How does a small helical protein grip a surface that is part oily and part polar? The site considered here mixes nonpolar side chains on β-strands, a proline-rich loop and an acidic residue. Covering the nonpolar parts releases water, but any polar group buried along with them needs a new partner.

The target is a ribosomal RNA adenine methylase transferase N-terminal domain-containing protein from the Patescibacteria group. All structures and outcomes below are computed predictions, untested by experiment.

Target sequence: MSKLRRKLLSQNFLHSRQLVKKLVKTSSLGKNDLVLEIGPGRGIITEQLISRAQHVLAVELDARWYHYLQNKFIGVENLTPYQGDILTFPLPNLPYKVFSNPPFAIEGQIIRKIIDAPNPPEDCYLVVMKELAYRLSAPHQENQFSLTHKPWFNFSIVHHFRPTDFTPFSNVDSVLFRFTKRQTPLLPESERNAFQNFIAEAFGHGLPLSHNLKERWERWERWERQKIQKVLNKLGLQKHTLPNRLPLSTWLCLYKELVSPVDRSKIPLHETNS

Starting binder, 75 residues: MRFRSDERFARRLFRVFRAFLYRDKPGNEEELERIFKLLKKDPRSAYRELKELIKNFPPQTRRFFESLLREAKRE

A model of the two together, with the target as the first chain:
């Protein structure tokens, strides 16, 4: 790895063992959990994870930090360090959790990899930039990402860090961001692909719903187009309504009205989008 | 070339293999347990069986375990 690339992927390290211990102790992590740690660096989070979890998989890209971790945790039975790139790393097939302070430069890519995976984590805690956490959790106005995932995940911000909590000091506001599988999903798992395809279609490039859904028409009969308009009228939606102006509850209603039971359970639209 | 077979290493390796097992294949966990019991008696045969097991994994998973098995050789 070049010196420049290493610098771009470098991270700000948490330095307070007391703060990290508190955050891990108040988390959902327990003795039966498999935990994936991304970019452990100096191992301050790793220390708390190995004392609390059944097993820790620690993925470290930097060879020097990888070797440092091997030496620091020599003899630890429930830690497996691996030198590799998290973006190509295979995710476990058993249930697992994530608790990590990854490099900020790739935080969005990490989140998409694990939340979009066939076996996403049961619970995920990530130190990320505050602005990204608010964009993904979408507390005020939904977006494509939030609607895509909120039926199956709860999003929250667990902790707001100070710049001085890191070495070197952080140049940005950061938070401990959390997404957790819902105990009771808002839609069945069998409908995940169908719902997510529906949202993706409806969010075309900031255009109104009436425009974005128009291109579905090429595959549908004339009566189906009339049905969509009737549903929009029934819900009181205006011709120029933008997708991000509607709450999750309205989207769930739209989905149930506009997507047939057969399409919801059998053939996801993503499979036909090659 | 010597292969690690100490109890600490064996338990650690077993837990990682178990995390990536395919749950839809009956007998996979029992087969893994048998191989890891063999590890203490006949490490060479156990590692040969683990190499055969990982051939059924997807390519990225196979590369991960190939890396782990290479590191299992004594340095």
């Amino acid at each position: 790895m070049s010196k420049l690339r290493r610098k771009l992927l470098s991270q700000n390290f948490l330095h307070s063992r007391q703060l990290v211990k508190k955050l891990v102790k108040t988390s959902s992590l327990g003795k039966n959990d498999l935990v994936l740690e991304i970019g452990p660096g100096r191992g301050i989070i790793t220390e708390q994870l190995i004392s609390r979890a059944q097993h820790v998989l620690a993925v470290e890209l930097d060879a020097r930090w990888y070797h440092y971790l091997q030496n620091k945790f020599i003899g630890v039975e429930n830690l497996t360090p691996y030198q590799g790139d998290i973006l190509t790393f295979p995710l476990p097939n058993l249930p697992y959790k994530v608790f990590s302070n990854p490099p900020f430069a790739i935080e969005g890519q990490i989140i998409r990899k694990i939340i979009d995976a066939p076996n996403p984590p049961e619970d995920c805690y990530l130190v990320v930039m505050k602005e990204l956490a608010y964009r993904l959790s979408a507390p005020h106005q939904e977006n494509q990402f939030s609607l895509t995932h909120k039926p199956w995940f709860n999003f929250s911000i667990v902790h707001h860090f100070r710049p001085t909590d890191f070495t070197p000091f952080s140049n940005v506001d950061s938070v401990l961001f959390r997404f957790t599988k819902r105990q009771t999903p808002l839609l069945p798992e069998s409908e995940r692909n169908a719902f997510q395809n529906f949202i993706a279609e409806a969010f075309g490039h900031g255009l109104p719903l009436s425009h974005n859904l128009k291109e579905r028409w090429e595959r549908w009969e004339r009566w189906e187009r009339q049905k969509i308009q009737k549903v929009l009228n029934k819900l009181g939606l205006q011709k120029h309504t933008l997708p991000n102006r509607l709450p999750l509850s309205t989207w769930l209603c739209l989905y149930k009205e506009l997507v047939s039971p057969v399409d919801r359970s059998k053939i996801p639209l993503h499979e036909t989008n090659s | 070339m010597r292969f690690r077979s100490d109890e600490r290493f064996a338990r650690r390796l077993f837990r990682v293999f178990r995390a990536f097992l395919y749950r839809d294949k009956p007998g996979n966990e029992e087969e893994l347990e048998r191989i890891f019991k063999l590890l203490k008696k006949d490490p060479r045969s156990a590692y040969r069986e683990l190499k055969e097991l990982i051939k059924n994994f997807p390519p990225q998973t196979r590369r991960f375990f190939e890396s782990l098995l290479r590191e299992a050789k004594r340095e």

The binder's first helix runs past the target's Glu77, His55 and Leu57 to the loop spanning Pro90 to Leu94. Its fourth helix meets the target's Tyr82, Thr88, Phe89 and Pro90. Each trial mutates the parent, meaning the best design so far.

## Trial 1: Positions 64 and 68

Benchmarked against the parent, the F64Y/L68A variant ranks far lower for predicted binding. In the binder's fourth helix, Phe64 nestles against the target's Tyr82, Phe89 and Pro90, while Leu68 grazes Thr80. The variant has no reliable placement on the target. Burying a hydroxyl may be costly, or losing leucine may loosen the helices' packing.

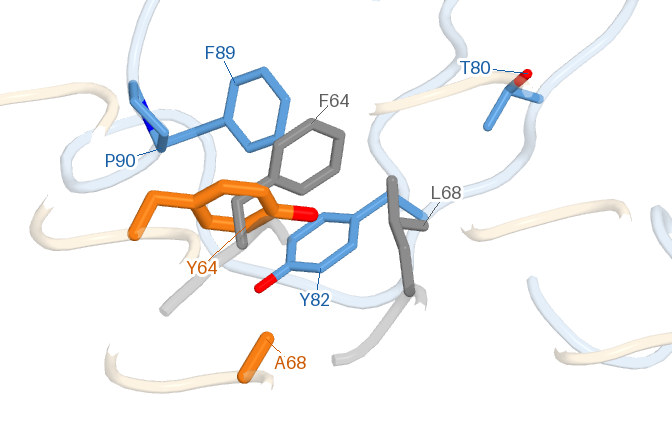
F64Y and L68A near target Thr80, Tyr82, Phe89 and Pro90, with old side chains gray, new ones orange and target residues blue. These views use one predicted model apiece and draw its polar contacts as dashes; some don't hold up in repeat predictions, and the text doesn't count them.

## Trial 2: Positions 16 and 23

With V16Y and R23K in the binder, predicted affinity falls sharply. Val16, in the first helix, fits against the target's His55, Leu57 and Thr80, and the loop residue Arg23 rests on Leu94. Again no dependable complex emerges. Lysine keeps the charge, so the much bulkier tyrosine is the likelier culprit.

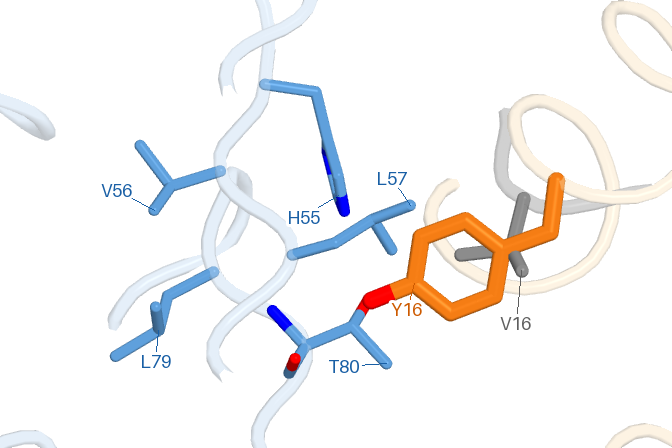
V16Y overlaid on the parent's pose, near target His55, Leu57 and Thr80.

## Trial 3: Positions 15 and 18

The R15F/R18V variant is predicted to bind far less strongly than the parent. In the first helix, Arg15 lies against the target's His55 and Arg18 brushes Leu94. Both mutations trade a flexible, charged side chain for a nonpolar one. The variant's position is too uncertain for contacts to explain the loss.

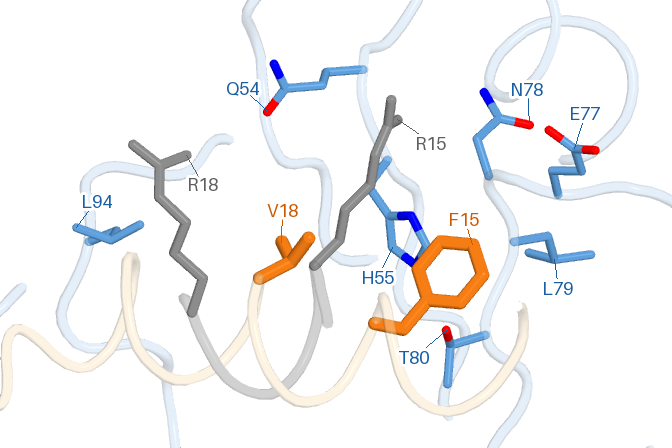
R15F and R18V overlaid on the parent's pose, near target His55, Glu77 and Leu94.

## Trial 4: Positions 12 and 20

Given R12A and F20L, modelled binding drops steeply. The binder's Arg12 leans on the target's His55, and Phe20, late in the first helix, spreads across Leu57, Pro90, Leu91 and Pro92. No trustworthy pose results. Both side chains shrink, and leucine lacks the flat face that suits proline rings, so lost packing is a plausible cause.

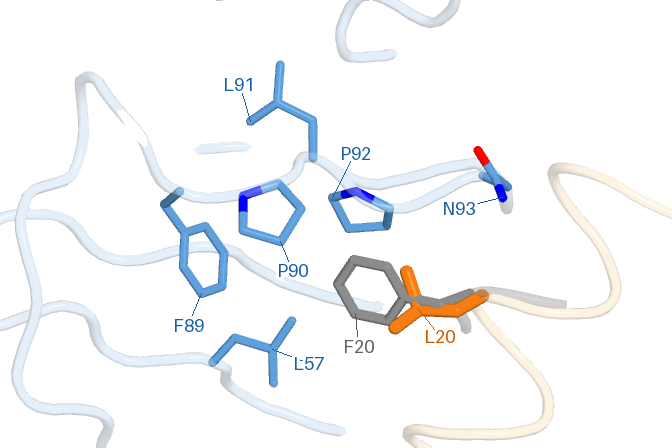
F20L overlaid on the parent's pose, near target Leu57 and the Phe89 to Asn93 loop.

## Trial 5: Positions 16 and 61

When V16I and T61F are introduced, the complex is predicted to be much weaker. Val16 already touches the target's strands, and Thr61, in the fourth helix, touches Pro90. Both replacements add bulk where the surfaces meet, so crowding is possible, but the variant cannot be placed well enough to tell.

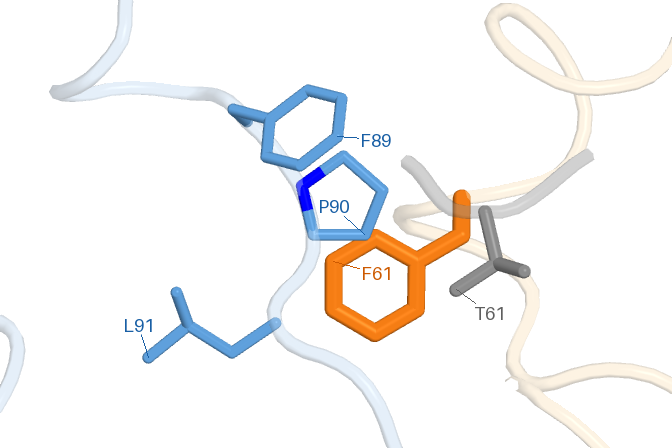
T61F overlaid on the parent's pose, near target Phe89, Pro90 and Leu91.

## Trial 6: Positions 20 and 60

Together, F20Y and Q60N make the binder stickier toward the target in the prediction. Tyr20 keeps the packing on the target's Pro90, Leu91 and Pro92 and the backbone hydrogen bond to Asn93, and adds a hydrogen bond to Pro90's backbone. In the fourth helix, Gln60 merely rested on Thr88, whereas the shorter Asn60 hydrogen-bonds to its backbone.

Loops often leave backbone groups available for such pairing, and either bond could explain the gain. Both mutations are carried forward.

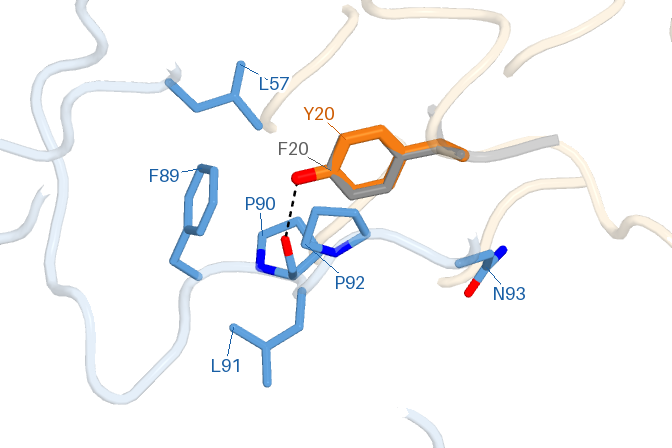
F20Y beside target Leu57, Pro90, Leu91, Pro92 and Asn93.

## Trial 7: Positions 15 and 22

Set against the new parent, the R15I/Y22P variant ranks higher for predicted binding. In this parent Arg15 only skims the target's Gln54, His55, Glu77 and Asn78, whereas Ile15 settles onto His55. In the binder's loop, Pro22 gives up most of Tyr22's contact with Asn93.

Its neighbors make up for it: Leu21 gains a backbone hydrogen bond to Asn93, Arg23 meets Asn93 too, and Arg18 now rests on Leu94, although Val16 leaves Thr80. Proline may hold the loop in a useful shape, but its share cannot be separated from isoleucine's. Both join the parent.

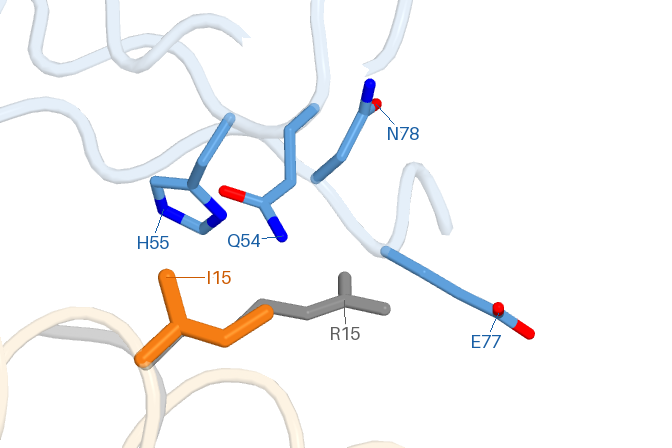
R15I beside target Gln54, His55, Glu77 and Asn78.

## Trial 8: Positions 16 and 20

Putting V16F and Y20I into the binder lowers predicted affinity greatly. Phe16 abandons the target's His55 and Leu57 for Thr80, Tyr82 and Phe89. Ile20 touches Phe89 and Pro90 but loses Leu57, Leu91, Pro92 and the hydrogen bond to Pro90.

The whole binder shifts, gaining contacts at Glu77 and Thr80 while breaking the Ala19 hydrogen bond to Leu94 and the Asn60 bond to Thr88. Moving the ring from position 20 to 16 apparently spoils the fit along the target's loop.

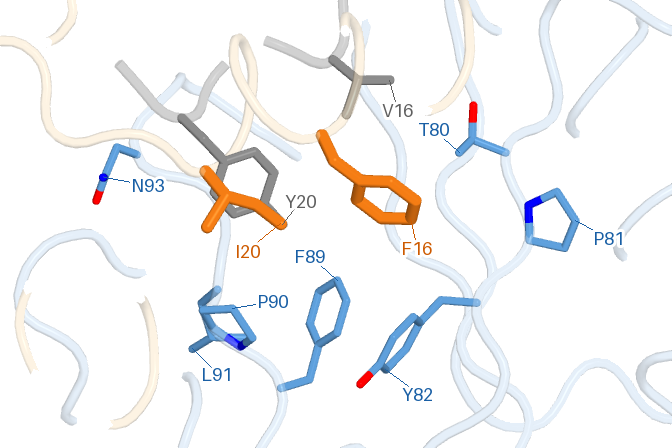
Y20I and V16F near target Thr80, Tyr82, Phe89, Pro90 and Asn93.

## Trial 9: Positions 16 and 21

The V16A/L21M variant is expected to bind less strongly than the parent. Ala16 loses valine's hold on the target's His55 and Leu57. Met21 retains the hydrogen bond to Asn93, which uses the binder's backbone. The likelier cause is therefore the gap left at position 16.

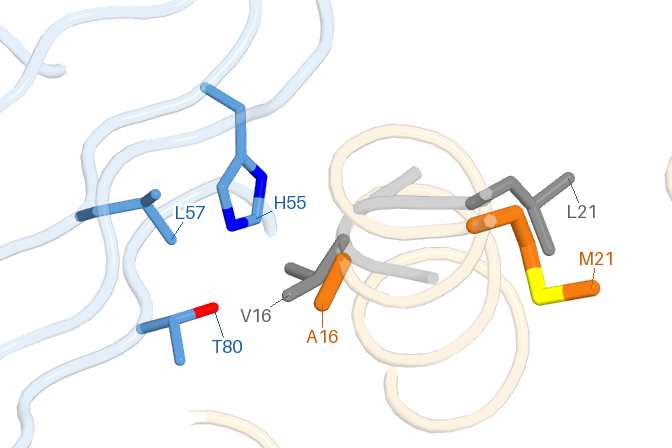
V16A and L21M, with target His55, Leu57 and Thr80.

## Trial 10: Positions 8 and 64

Computed binding drops a long way with R8F and F64A. Phe8, early in the first helix, still touches the target's Glu77 but cannot form arginine's salt bridge. Ala64 keeps Tyr82 and Pro90 but loses Thr80 and Phe89. Binder Val16, Asn60 and Ser67 also lose their respective contacts with Leu57, Thr88 and Tyr82, suggesting that the ring at 64 helps seat both helices.

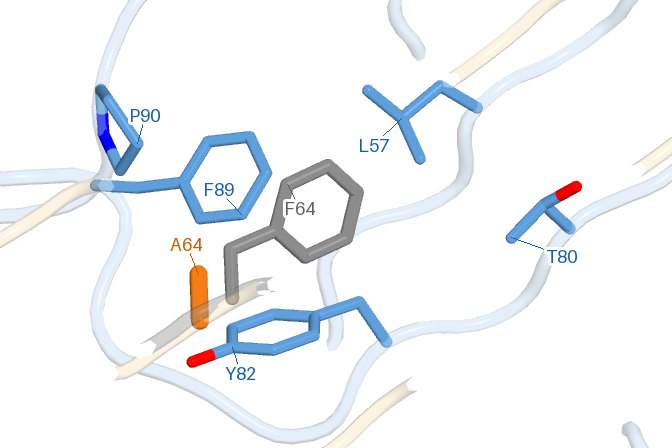
F64A near target Leu57, Thr80, Tyr82, Phe89 and Pro90.

## Trial 11: Positions 20 and 23

With Y20F and R23Y, the modelled complex is about as tight as before, and the parent stays. Phe20 loses the hydrogen bond to the target's Pro90 but keeps the packing and adds Phe89. Tyr23 covers Asn93 and Leu94 as arginine did. Unless Tyr23 is compensating, the ring at 20 matters more than its hydroxyl.

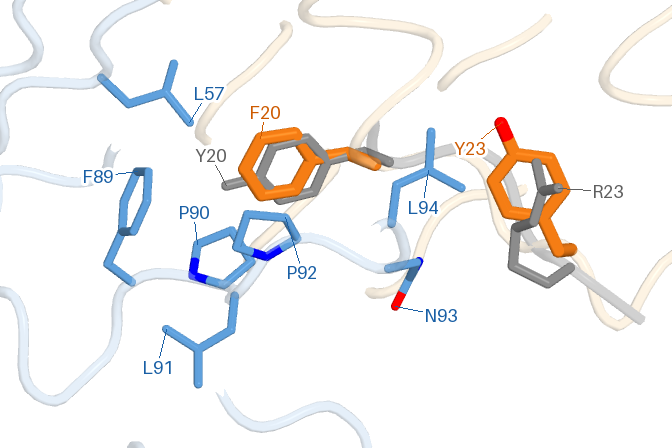
Y20F and R23Y along target Leu57 and the Phe89 to Leu94 loop.

## Trial 12: Positions 8 and 63

R8E and R63K leave the binder about as sticky in the prediction, so neither is kept. Glu8 replaces the salt bridge to the target's Glu77 with a nearby like charge. Lys63, in the fourth helix, just grazes Tyr82, where arginine had no lasting contact. Water may screen the charges at this edge of the site.

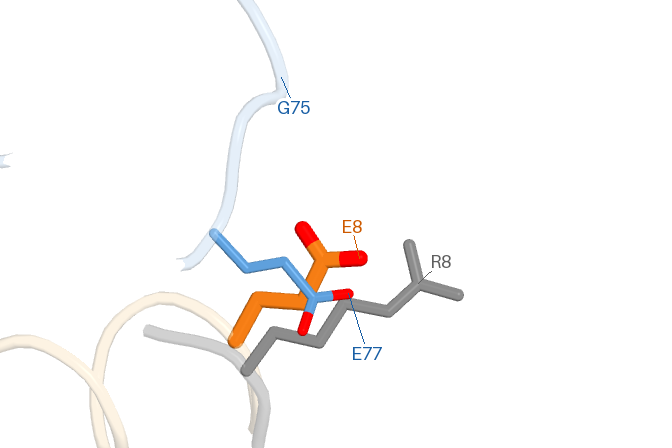
R8E beside target Gly75 and Glu77.

## Trial 13: Positions 58 and 63

Compared with the parent, the P58A/R63K variant ranks about equally for predicted binding and is set aside. Neither proline nor alanine at loop position 58 engages the target, and Lys63 again only brushes Tyr82. The interface seems indifferent to both.

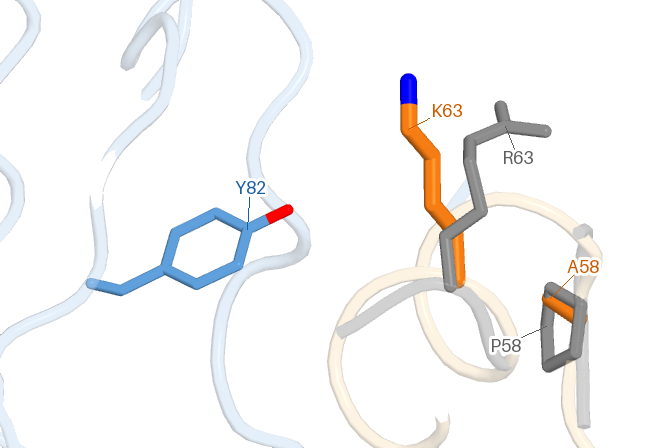
R63K and P58A, with target Tyr82.

## Trial 14: Positions 7 and 9

When E7P and F9R go into the binder, predicted affinity holds, and the parent is retained. Both lie early in the first helix, without lasting target contact before or after. Proline can disrupt a helix, but is often tolerated near its beginning.

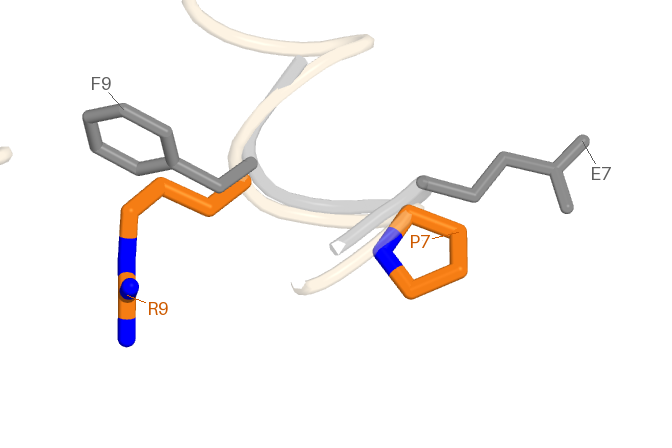
F9R and E7P, with no target residue close enough to draw.

## Trial 15: Positions 8 and 24

The R8E/D24E variant is predicted to bind about as strongly as the parent, which remains in place. Glu8 again sits near the target's Glu77, while loop position 24 stays clear of the target. This repeat suggests that the Arg8 salt bridge contributes little, and points toward F64A as the main loss in trial 10.

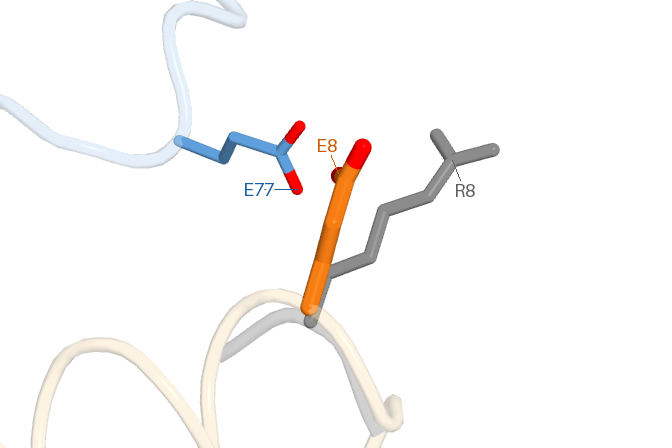
R8E beside target Glu77.

## Trial 16: Positions 9 and 14

Given F9R and F14R, modelled binding stays roughly level, and neither is adopted. These first-helix positions make no lasting target contact with either side chain. Elsewhere, binder Val16 regains Thr80 and Glu71 hydrogen-bonds to Gln70, while Arg18 leaves Leu94, with no evident net effect.

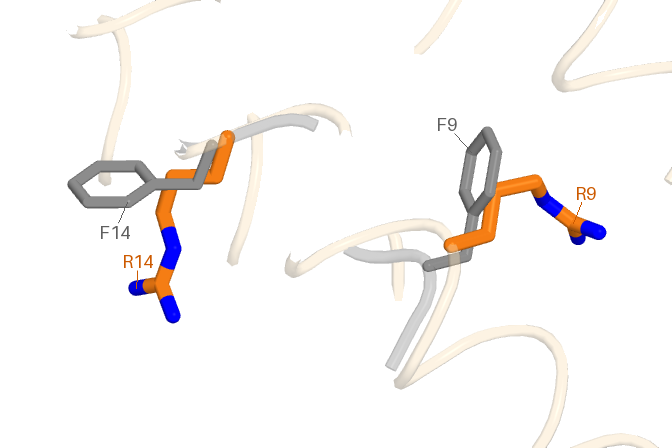
F9R and F14R, with no target residue near enough to show.

## What this target wants

The best design comes from trial 7 and carries R15I, F20Y, Y22P and Q60N. It ranks far above the start for predicted binding, with a confidently modelled interface.

Final sequence: MRFRSDERFARRLFIVFRAYLPRDKPGNEEELERIFKLLKKDPRSAYRELKELIKNFPPNTRRFFESLLREAKRE

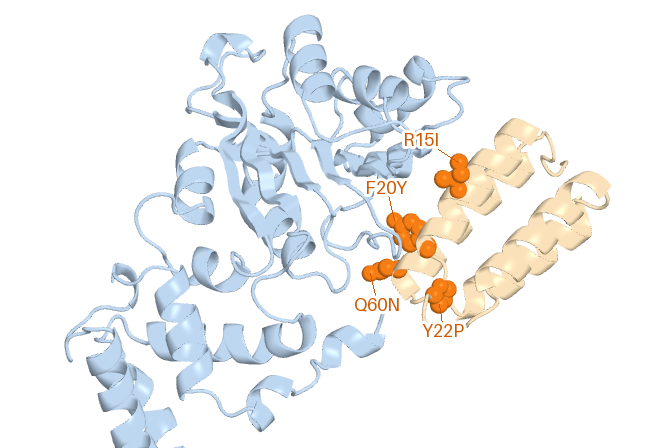
The final complex, with the target pale blue, the binder pale orange and side chains that differ from the start as orange spheres.

Because every trial pairs two mutations, preferences at single positions are inferences. The predictions favor a nonpolar center: phenylalanine at binder position 64 against the target's Tyr82, Phe89 and Pro90, tyrosine or phenylalanine at 20 over Pro90 to Pro92, and valine at 16 against His55 and Leu57. Around it, they favor Ile15 on His55, Asn60 bonded to Thr88's backbone, and Pro22 beside a stretch of binder backbone that hydrogen-bonds to Asn93 and Leu94.

They argue against resizing Val16, putting an aliphatic residue at 20, or replacing Phe64 with alanine or tyrosine. R12A, T61F and the R15F/R18V pair also warrant caution. The charge at position 8 appears negligible, so the predictions put close packing and backbone hydrogen bonds ahead of that peripheral salt bridge.